The target is an XXXCH domain-containing protein from bacteria: MDFQTLKGNMDEVFERILDKTNHGEQPELKDAQEFVRLCRLLHMQASEEWAAEAEDFAHLAEKFLQVLKEDDLQESIVIVESLDAAKDYCHRMFSL

The starting binder is a nanobody, numbered sequentially along its chain: QVQLVESGGGLVQAGGSLRLSCAASGSSVSIGDSGWYRQAPGKQRELVAAISVLRRTDYADSVKGRFTISRDNAKNTVYLQMNSLKPGDTAVYYCNLARSYRGQLEEYWGQGTQVTVSS

Predicted structure:
């Protein structure tokens, strides 16, 4: 999967997740699973310069999925908002 | 609720080193931003070092090149390595963790650990 397609797919999935948490609702499990998969692909494509950031982002996404499976809505919202705050950085780094 | 416990403070001679640790409850360090602040008697609390969820760091000008912030997600712990200590570094050091919940900032603070640098 090329980088622009990967970025576009990640943005689309994350917008659905963020929309749910912005309304205090549980995100869909399938969207969380897809987001984690895409974050792992991003990490695999990351150059040495950004590999550490991509790894940390993927780990944060994995934590989100874990917490979601535990039905902890409050912690899911916290982690999604942490992912959102980190997202602008990752968009800048990977869209170049 | 997140609980933070600092350790590693003490008395040290100028030029010496200390390593502060901040142990957090749960898995809180991996999902939020962390920082170290300090407060000397009669002064306002000031930021010393910060580390983001992606491990981006920021330092006060007065400690750049001497202090290093880091974290260990597996141990849920944030560290401050302090080298080349000066008497002006004497303060109570506080660990801070910040995260967002429904657009609102949630901050957690430790009780602090004393660092005293003798001349």
């Amino acid at each position: 999967m090329d980088f622009q397609t990967l970025k576009g797919n990640m943005d689309e999935v994350f917008e659905r997740i963020l929309d749910k948490t912005n309304h205090g609702e549980q995100p869909e499990l399938k969207d969380a699973q897809e987001f984690v998969r895409l974050c792992r692909l991003l990490h695999m494509q990351a150059s040495e310069e950004w590999a550490a950031e991509a790894e940390d982002f993927a780990h944060l996404a994995e934590k989100f999925l874990q917490v979601l499976k535990e039905d902890d809505l409050q912690e899911s919202i916290v982690i999604v908002e942490s992912l959102d705050a980190a997202k602008d950085y990752c968009h800048r780094m990977f869209s170049l | 609720q997140v609980q933070l416990v600092e350790s590693g403070g003490g008395l040290v001679q100028a030029g010496g080193s200390l390593r502060l640790s901040c142990a957090a409850s749960g898995s809180s360090v991996s999902i939020g931003d962390s920082g170290w602040y300090r407060q000397a008697p009669g002064k306002q609390r000031e930021l010393v070092a910060a580390i983001s969820v992606l491990r981006r760091t920021d330092y006060a000008d007065s400690v750049k090149g001497r202090f290093t912030i880091s974290r260990d997600n597996a141990k849920n712990t944030v560290y401050l390595q302090m080298n080349s200590l000066k008497p002006g570094d004497t303060a109570v050091y506080y660990c801070n963790l910040a995260r967002s919940y429904r657009g609102q900032l949630e901050e957690y603070w430790g009780q602090g650990t004393q660092v005293t640098v003798s001349s």

All structures and outcomes here are computed predictions, and none has been tested by experiment.

## Design 1: Tyr101 to Asp

The first swap replaced Tyr101, in the binder's CDR3 loop, with Asp. The tyrosine had rested against the target's Gln74, Ile77 and Val78. The design was predicted to bind far more weakly, and no reliable binding pose emerged. In this setting, a short, charged side chain was probably a poor substitute for a ring covering hydrophobic residues. The starting nanobody remained the current lead.

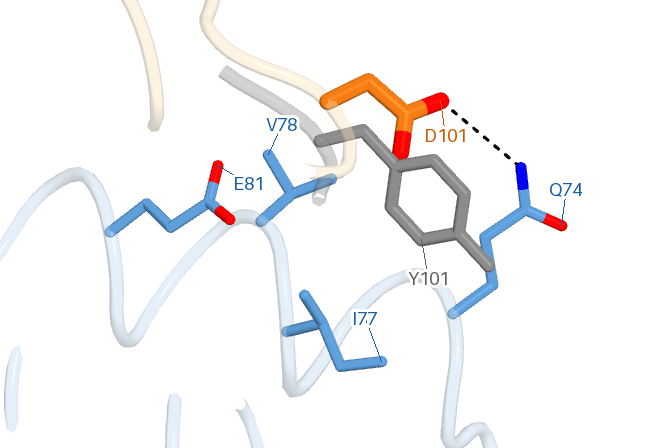
Tyr101 to Asp, with the old side chain in gray, the new one in orange, and target Gln74, Ile77, Val78 and Glu81 in blue. Here and below, any dashes link polar atoms that lie close in one sampled model; the text counts only contacts that most of the models share.

## Design 2: Ile31 to Asn, Val53 to Glu

Ile31 in CDR1 became Asn, and Val53 in CDR2 became Glu. Ile31 had nestled among target Leu60, Glu75, Val78 and Ile79, its backbone hydrogen-bonded to Ser82, while Val53 also touched Leu60. The pair was expected to reduce affinity sharply and left the pose uncertain. Putting polar groups on a largely greasy patch was the likely problem, though neither swap was tested alone.

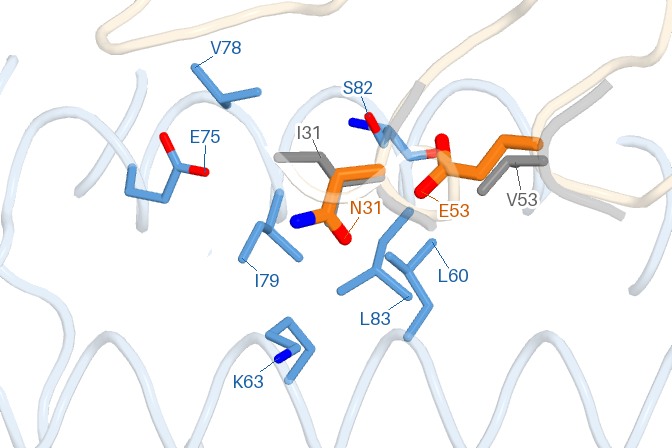
Ile31 to Asn and Val53 to Glu, overlaid on the earlier pose near target Leu60, Val78 and Ile79.

## Design 3: Ser100 to Pro, Gly103 to Ser

In CDR3, Ser100 became Pro and Gly103 became Ser. Both had hydrogen-bonded to target Glu81, the glycine through its backbone. This design was predicted to bind more tightly and became the current lead. Pro100 lay against target Glu81 and Ser82, while Ser103 only grazed Glu81. Both swaps restrict backbone motion, so either may have helped hold the loop in a suitable shape.

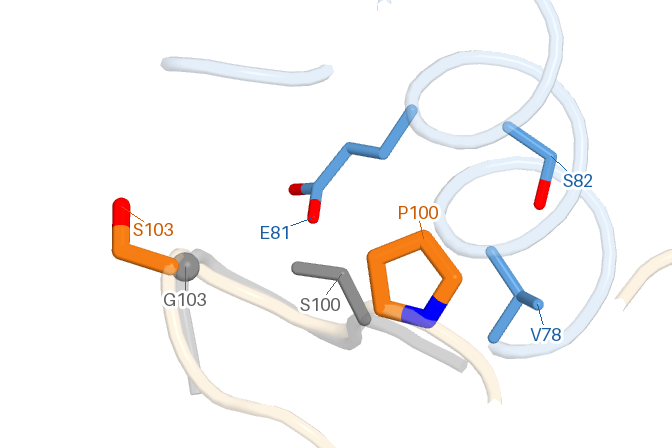
Ser100 to Pro and Gly103 to Ser beside target Val78, Glu81 and Ser82.

## Design 4: Ile31 to Tyr, Pro100 to Ile

Ile31, on the target patch around Leu60, became Tyr, and Pro100, against target Glu81 and Ser82, became Ile. The result was predicted to bind worse than the current lead. Tyr31 kept the old contacts, reached target Lys63 and hydrogen-bonded to Glu75. However, binder Arg99 lost its salt bridge to Glu75, and Ile100 touched only Glu81. Those losses may have outweighed the gains.

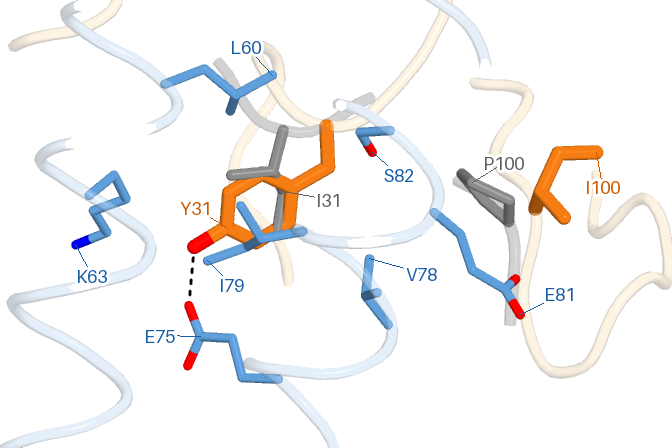
Ile31 to Tyr and Pro100 to Ile with target Leu60, Lys63, Glu75, Glu81 and Ser82.

## Design 5: Ser27 to Arg, Ser28 to Tyr

Two CDR1 serines were enlarged, Ser27 to Arg and Ser28 to Tyr. Both had brushed target Glu75, and Ser28 also brushed Lys63. Predicted binding was much weaker, with no dependable pose. Such faint contacts do not explain the drop, although the serines might have mattered to the loop's shape.

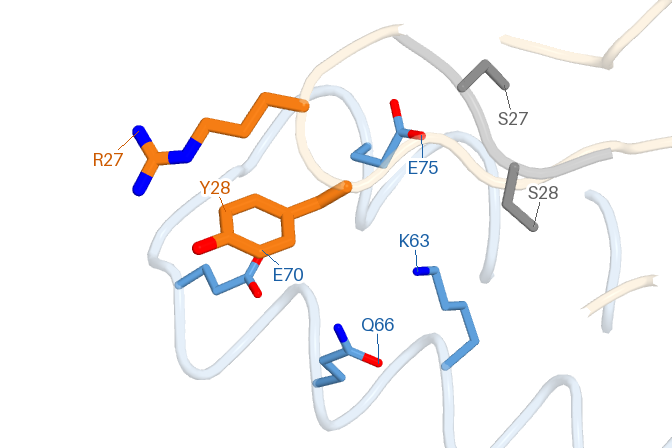
Ser27 to Arg and Ser28 to Tyr, overlaid on the earlier pose near target Lys63, Gln66, Glu70 and Glu75.

## Design 6: Ile31 to Leu, Leu54 to Ser

Ile31, on the target's Leu60 patch, became Leu, while Leu54 in CDR2 became Ser. Leu54 had been tucked among target Glu53, Asp56, Phe57 and Ala86. These swaps were expected to reduce affinity greatly, and the binder could not be placed reliably. Serine probably could not replace leucine's hydrophobic bulk against Phe57 and Ala86, but the altered branching at position 31 may also have contributed.

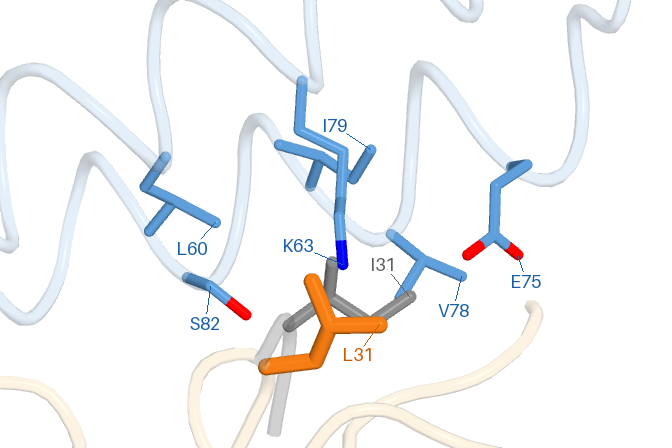
Ile31 to Leu among target Leu60, Glu75, Val78 and Ile79.

## Design 7: Ile31 to Tyr

Ile31 to Tyr was next made alone, at the spot bounded by target Leu60, Glu75, Val78 and Ile79. It was predicted to bind more weakly. Tyr31 again hydrogen-bonded to Glu75, but binder Arg99 lost its salt bridge to that residue, Arg56 its hydrogen bond to target Tyr89, and Tyr101 its contact with target Gln74. In this version of the binder, the larger ring seemed to fit at the expense of contacts elsewhere.

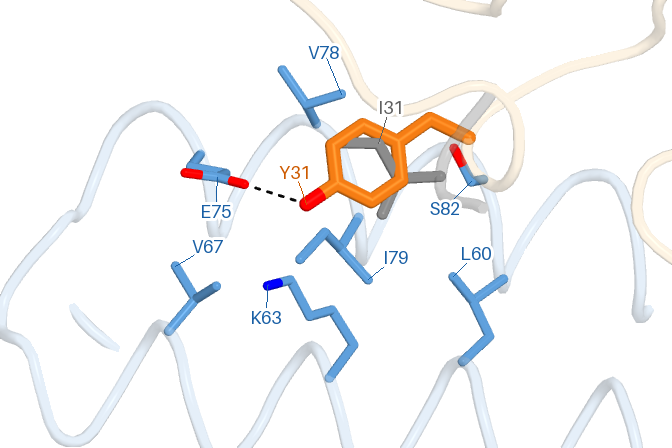
Ile31 to Tyr with target Leu60, Glu75, Val78 and Ile79.

## Design 8: Arg56 to Ile

Arg56 in CDR2, which leaned on target Tyr89 and hydrogen-bonded to it, became Ile. Predicted affinity was essentially unchanged, and the current lead kept its arginine. Ile56 sat against target Glu53 and Tyr89, so nonpolar contact may have made up for the missing hydrogen bond.

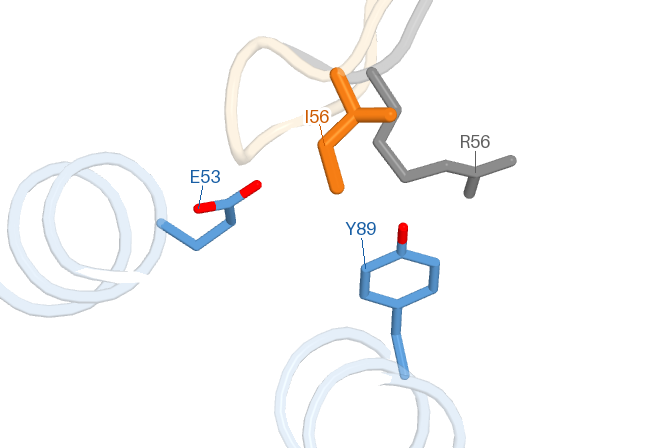
Arg56 to Ile beside target Glu53 and Tyr89.

## Design 9: Ser27 to Phe, Ser103 to Asp

Ser27 became Phe and Ser103 became Asp. These serines had only skimmed target Glu75 and Glu81, respectively. The design was predicted to bind far worse and had no trustworthy pose. Asp103 may have been repelled by Glu81, or Phe27 may have disturbed CDR1, but the contacts do not settle the cause.

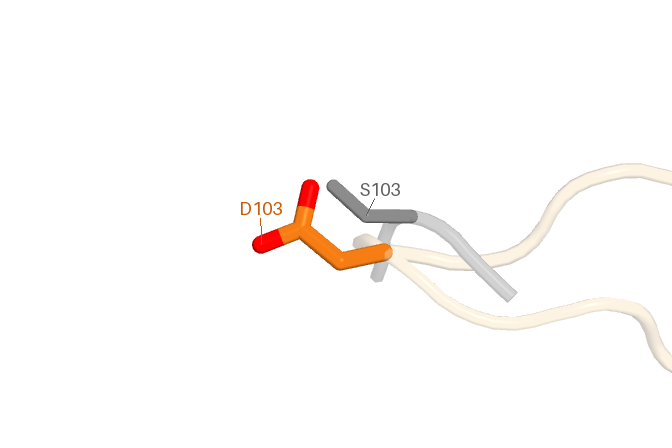
Ser103 to Asp, overlaid on the earlier pose, with no target residue close enough to draw.

## Design 10: Ser27 to Asn, Ser30 to Ala

Within CDR1, Ser27 became Asn and Ser30 became Ala. The first had made glancing contact with target Glu75, the second with Leu60. Expected affinity fell steeply, and the binder's placement was unclear. Again the contacts offer no explanation. Each design that altered Ser27 had fared badly, but always alongside a second swap.

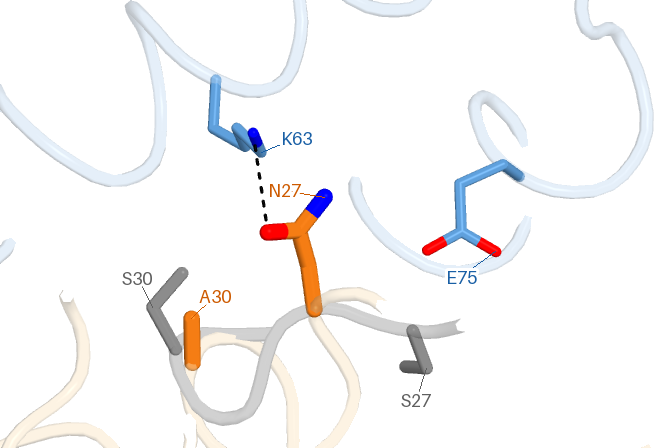
Ser27 to Asn and Ser30 to Ala near target Lys63 and Glu75.

## Design 11: Ile31 to Tyr, Tyr101 to Asp

This design combined Ile31 to Tyr with Tyr101 to Asp. Ile31 had occupied the target's Leu60 patch, and Tyr101 had covered target Gln74, Ile77 and Val78, with a backbone hydrogen bond to Glu81. The combination was expected to enhance affinity and became the current lead.

Tyr31 retained isoleucine's contacts, reached target Lys63 and hydrogen-bonded to Glu75, while Asp101 scarcely met Glu81. Binder Pro100 shifted from target Glu81 and Ser82 toward Ala85, and Arg99 again lost its salt bridge, showing that it was dispensable here.

Each swap had been unfavorable alone, although Asp101 was tried before Pro100 and Ser103 arrived. Perhaps removing the bulky ring from CDR3 let the binder settle around the new ring in CDR1. A swap's value can depend on the rest of the sequence.

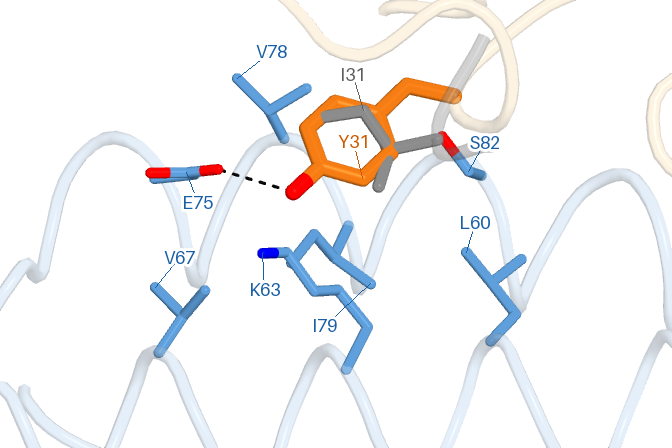
Ile31 to Tyr amid target Leu60, Lys63, Glu75, Val78 and Ile79.

## Design 12: Tyr31 to Phe

Swapping Tyr31 to Phe kept the ring but removed the hydroxyl that bonded to target Glu75. The design was predicted to bind much more weakly, without a credible pose. Since nothing else changed, that hydrogen bond was probably what made such a large ring worthwhile here.

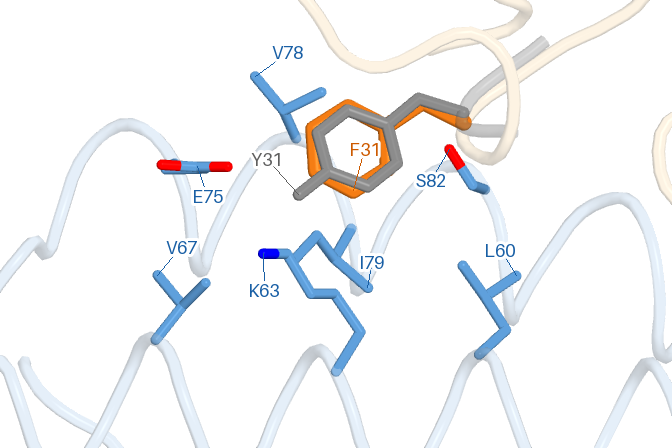
Tyr31 to Phe, overlaid on the earlier pose near target Leu60, Lys63 and Glu75.

## Design 13: Arg56 to Leu

Arg56 became Leu. In the current lead, the arginine formed a salt bridge with target Glu53 as well as touching and hydrogen-bonding to Tyr89. The swap was expected to reduce affinity. Leu56 touched both residues but could make neither polar interaction. Isoleucine may have been tolerated earlier because that lead had no such salt bridge to lose, though side-chain shape could also matter.

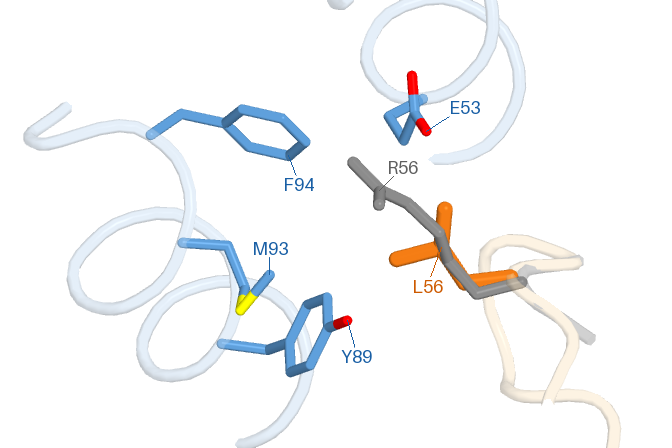
Arg56 to Leu with target Glu53, Tyr89, Met93 and Phe94.

## Design 14: Val53 to Phe, Arg55 to Lys

In CDR2, Val53 became Phe and Arg55 became Lys. Val53 now only grazed target Leu60, whereas Arg55 lay along target Asp56 and formed a salt bridge with it. Far worse binding was predicted, and the pose was unresolved. Phenylalanine may have been too bulky, or lysine may have kept arginine's charge without matching its hydrogen-bonding geometry.

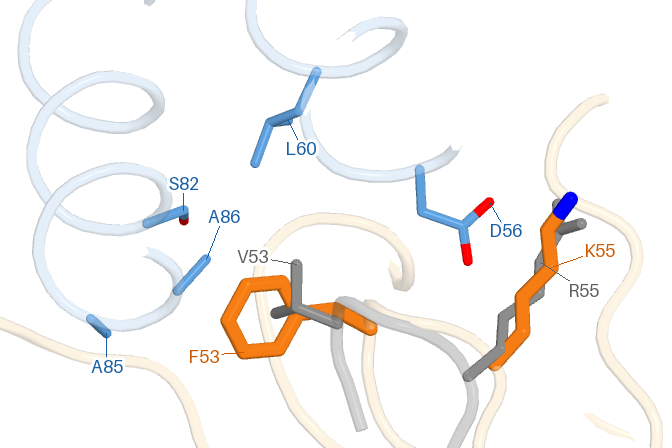
Val53 to Phe and Arg55 to Lys near target Asp56, Leu60 and Ser82.

## Design 15: Arg99 to His

Arg99 in CDR3, which rested on target Val78, became His. This single swap was expected to reduce affinity greatly. His99 hardly reached Val78, although binder Pro100 regained contact with target Glu81. Arginine's long side chain probably covered the valine in a way histidine could not, but that small change only partly explains so large a drop.

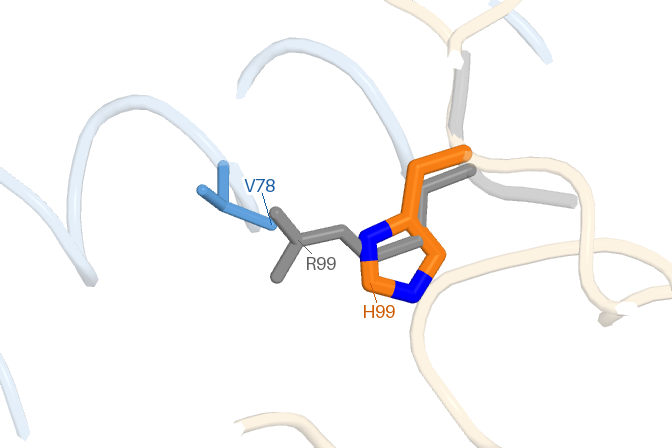
Arg99 to His beside target Val78.

## Design 16: Val53 to Ile

Val53, in marginal contact with target Leu60, was lengthened by one carbon to Ile. The design was predicted to bind better and became the current lead. Ile53 settled against target Ser82. Nearby, binder Arg56 gained close contact with target Glu53 and Phe94 while losing its hydrogen bond to Tyr89. The extra carbon likely filled a small gap and adjusted how CDR2 sat.

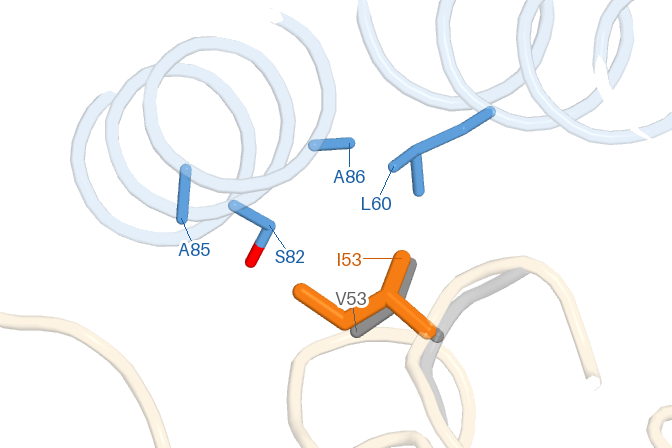
Val53 to Ile among target Leu60, Ser82, Ala85 and Ala86.

## Design 17: Tyr31 to Glu

Tyr31 became Glu. The tyrosine had spanned target Leu60, Lys63, Val78 and Ile79 and hydrogen-bonded to Glu75. The design was predicted to bind far more weakly, and no convincing pose was found. Glutamate probably covered the hydrophobic patch poorly while placing a negative charge beside Glu75.

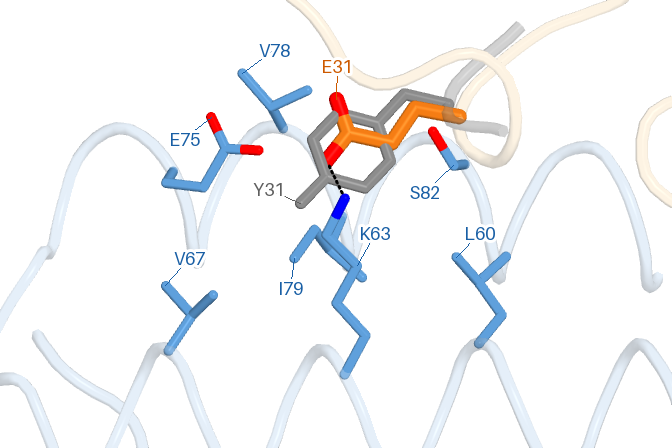
Tyr31 to Glu with target Leu60, Lys63, Glu75, Val78 and Ile79.

## Design 18: Pro100 to Ile, Glu107 to Asp

In CDR3, Pro100 became Ile and Glu107 became Asp. The proline had touched target Glu81 and Ala85, while Glu107 had no consistent partner on the target. The pair was predicted to bind much worse. Ile100 contacted only Glu81 and Asp107 remained unengaged, though binder Ile53 picked up target Leu60 and Ala86. Losing proline's rigidity is a plausible cause, in line with design 4, but neither design isolated it.

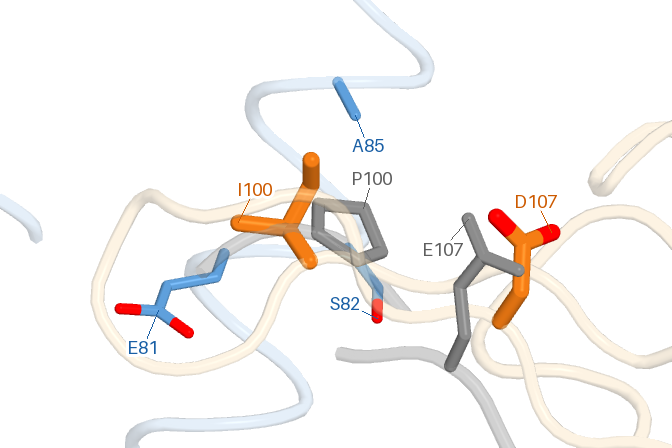
Pro100 to Ile and Glu107 to Asp, shown with target Glu81, Ser82 and Ala85.

## What the predictions favor

The best design overall was design 16: QVQLVESGGGLVQAGGSLRLSCAASGSSVSYGDSGWYRQAPGKQRELVAAISILRRTDYADSVKGRFTISRDNAKNTVYLQMNSLKPGDTAVYYCNLARPDRSQLEEYWGQGTQVTVSS

It carried Ile31 to Tyr, Val53 to Ile, Ser100 to Pro, Tyr101 to Asp and Gly103 to Ser, and was predicted to bind far more tightly than the starting nanobody, with a confidently modelled interface.

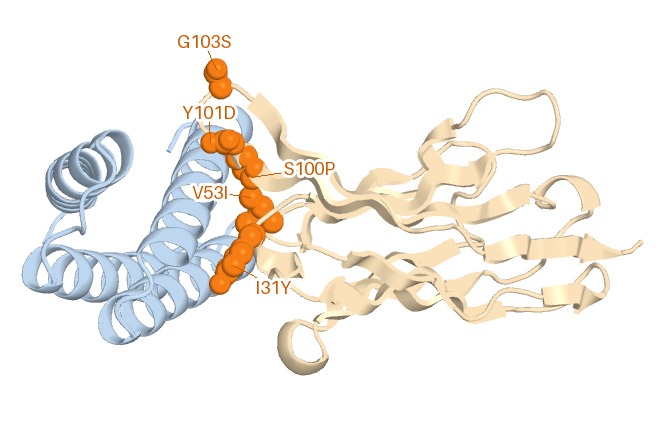
The final complex, with the target in pale blue, the binder in pale orange and side chains that differ from the start as orange spheres.

On this helical surface, the predictions favor a binder that covers hydrophobic patches and pairs with the acidic residues around them. At binder position 31, that means tyrosine, with its ring over target Leu60, Val78 and Ile79 and its hydroxyl on Glu75, though it helped only in the company of Asp101.

In CDR2, they favor medium-sized hydrophobic side chains, Ile53 and Leu54, followed by Arg55 and Arg56 to pair with target Asp56 and Glu53. In CDR3, they favor the long Arg99 over target Val78 and a loop carrying Pro100 and Ser103, with the backbone of Arg102 bonded to target Glu81.

The predictions argue against Phe or Glu at binder position 31, His at 99, and Leu in place of a salt-bridged Arg56. Paired swaps also suggest avoiding polar residues at 53 and 54, and leaving the CDR1 serines alone, however lightly they touch the target.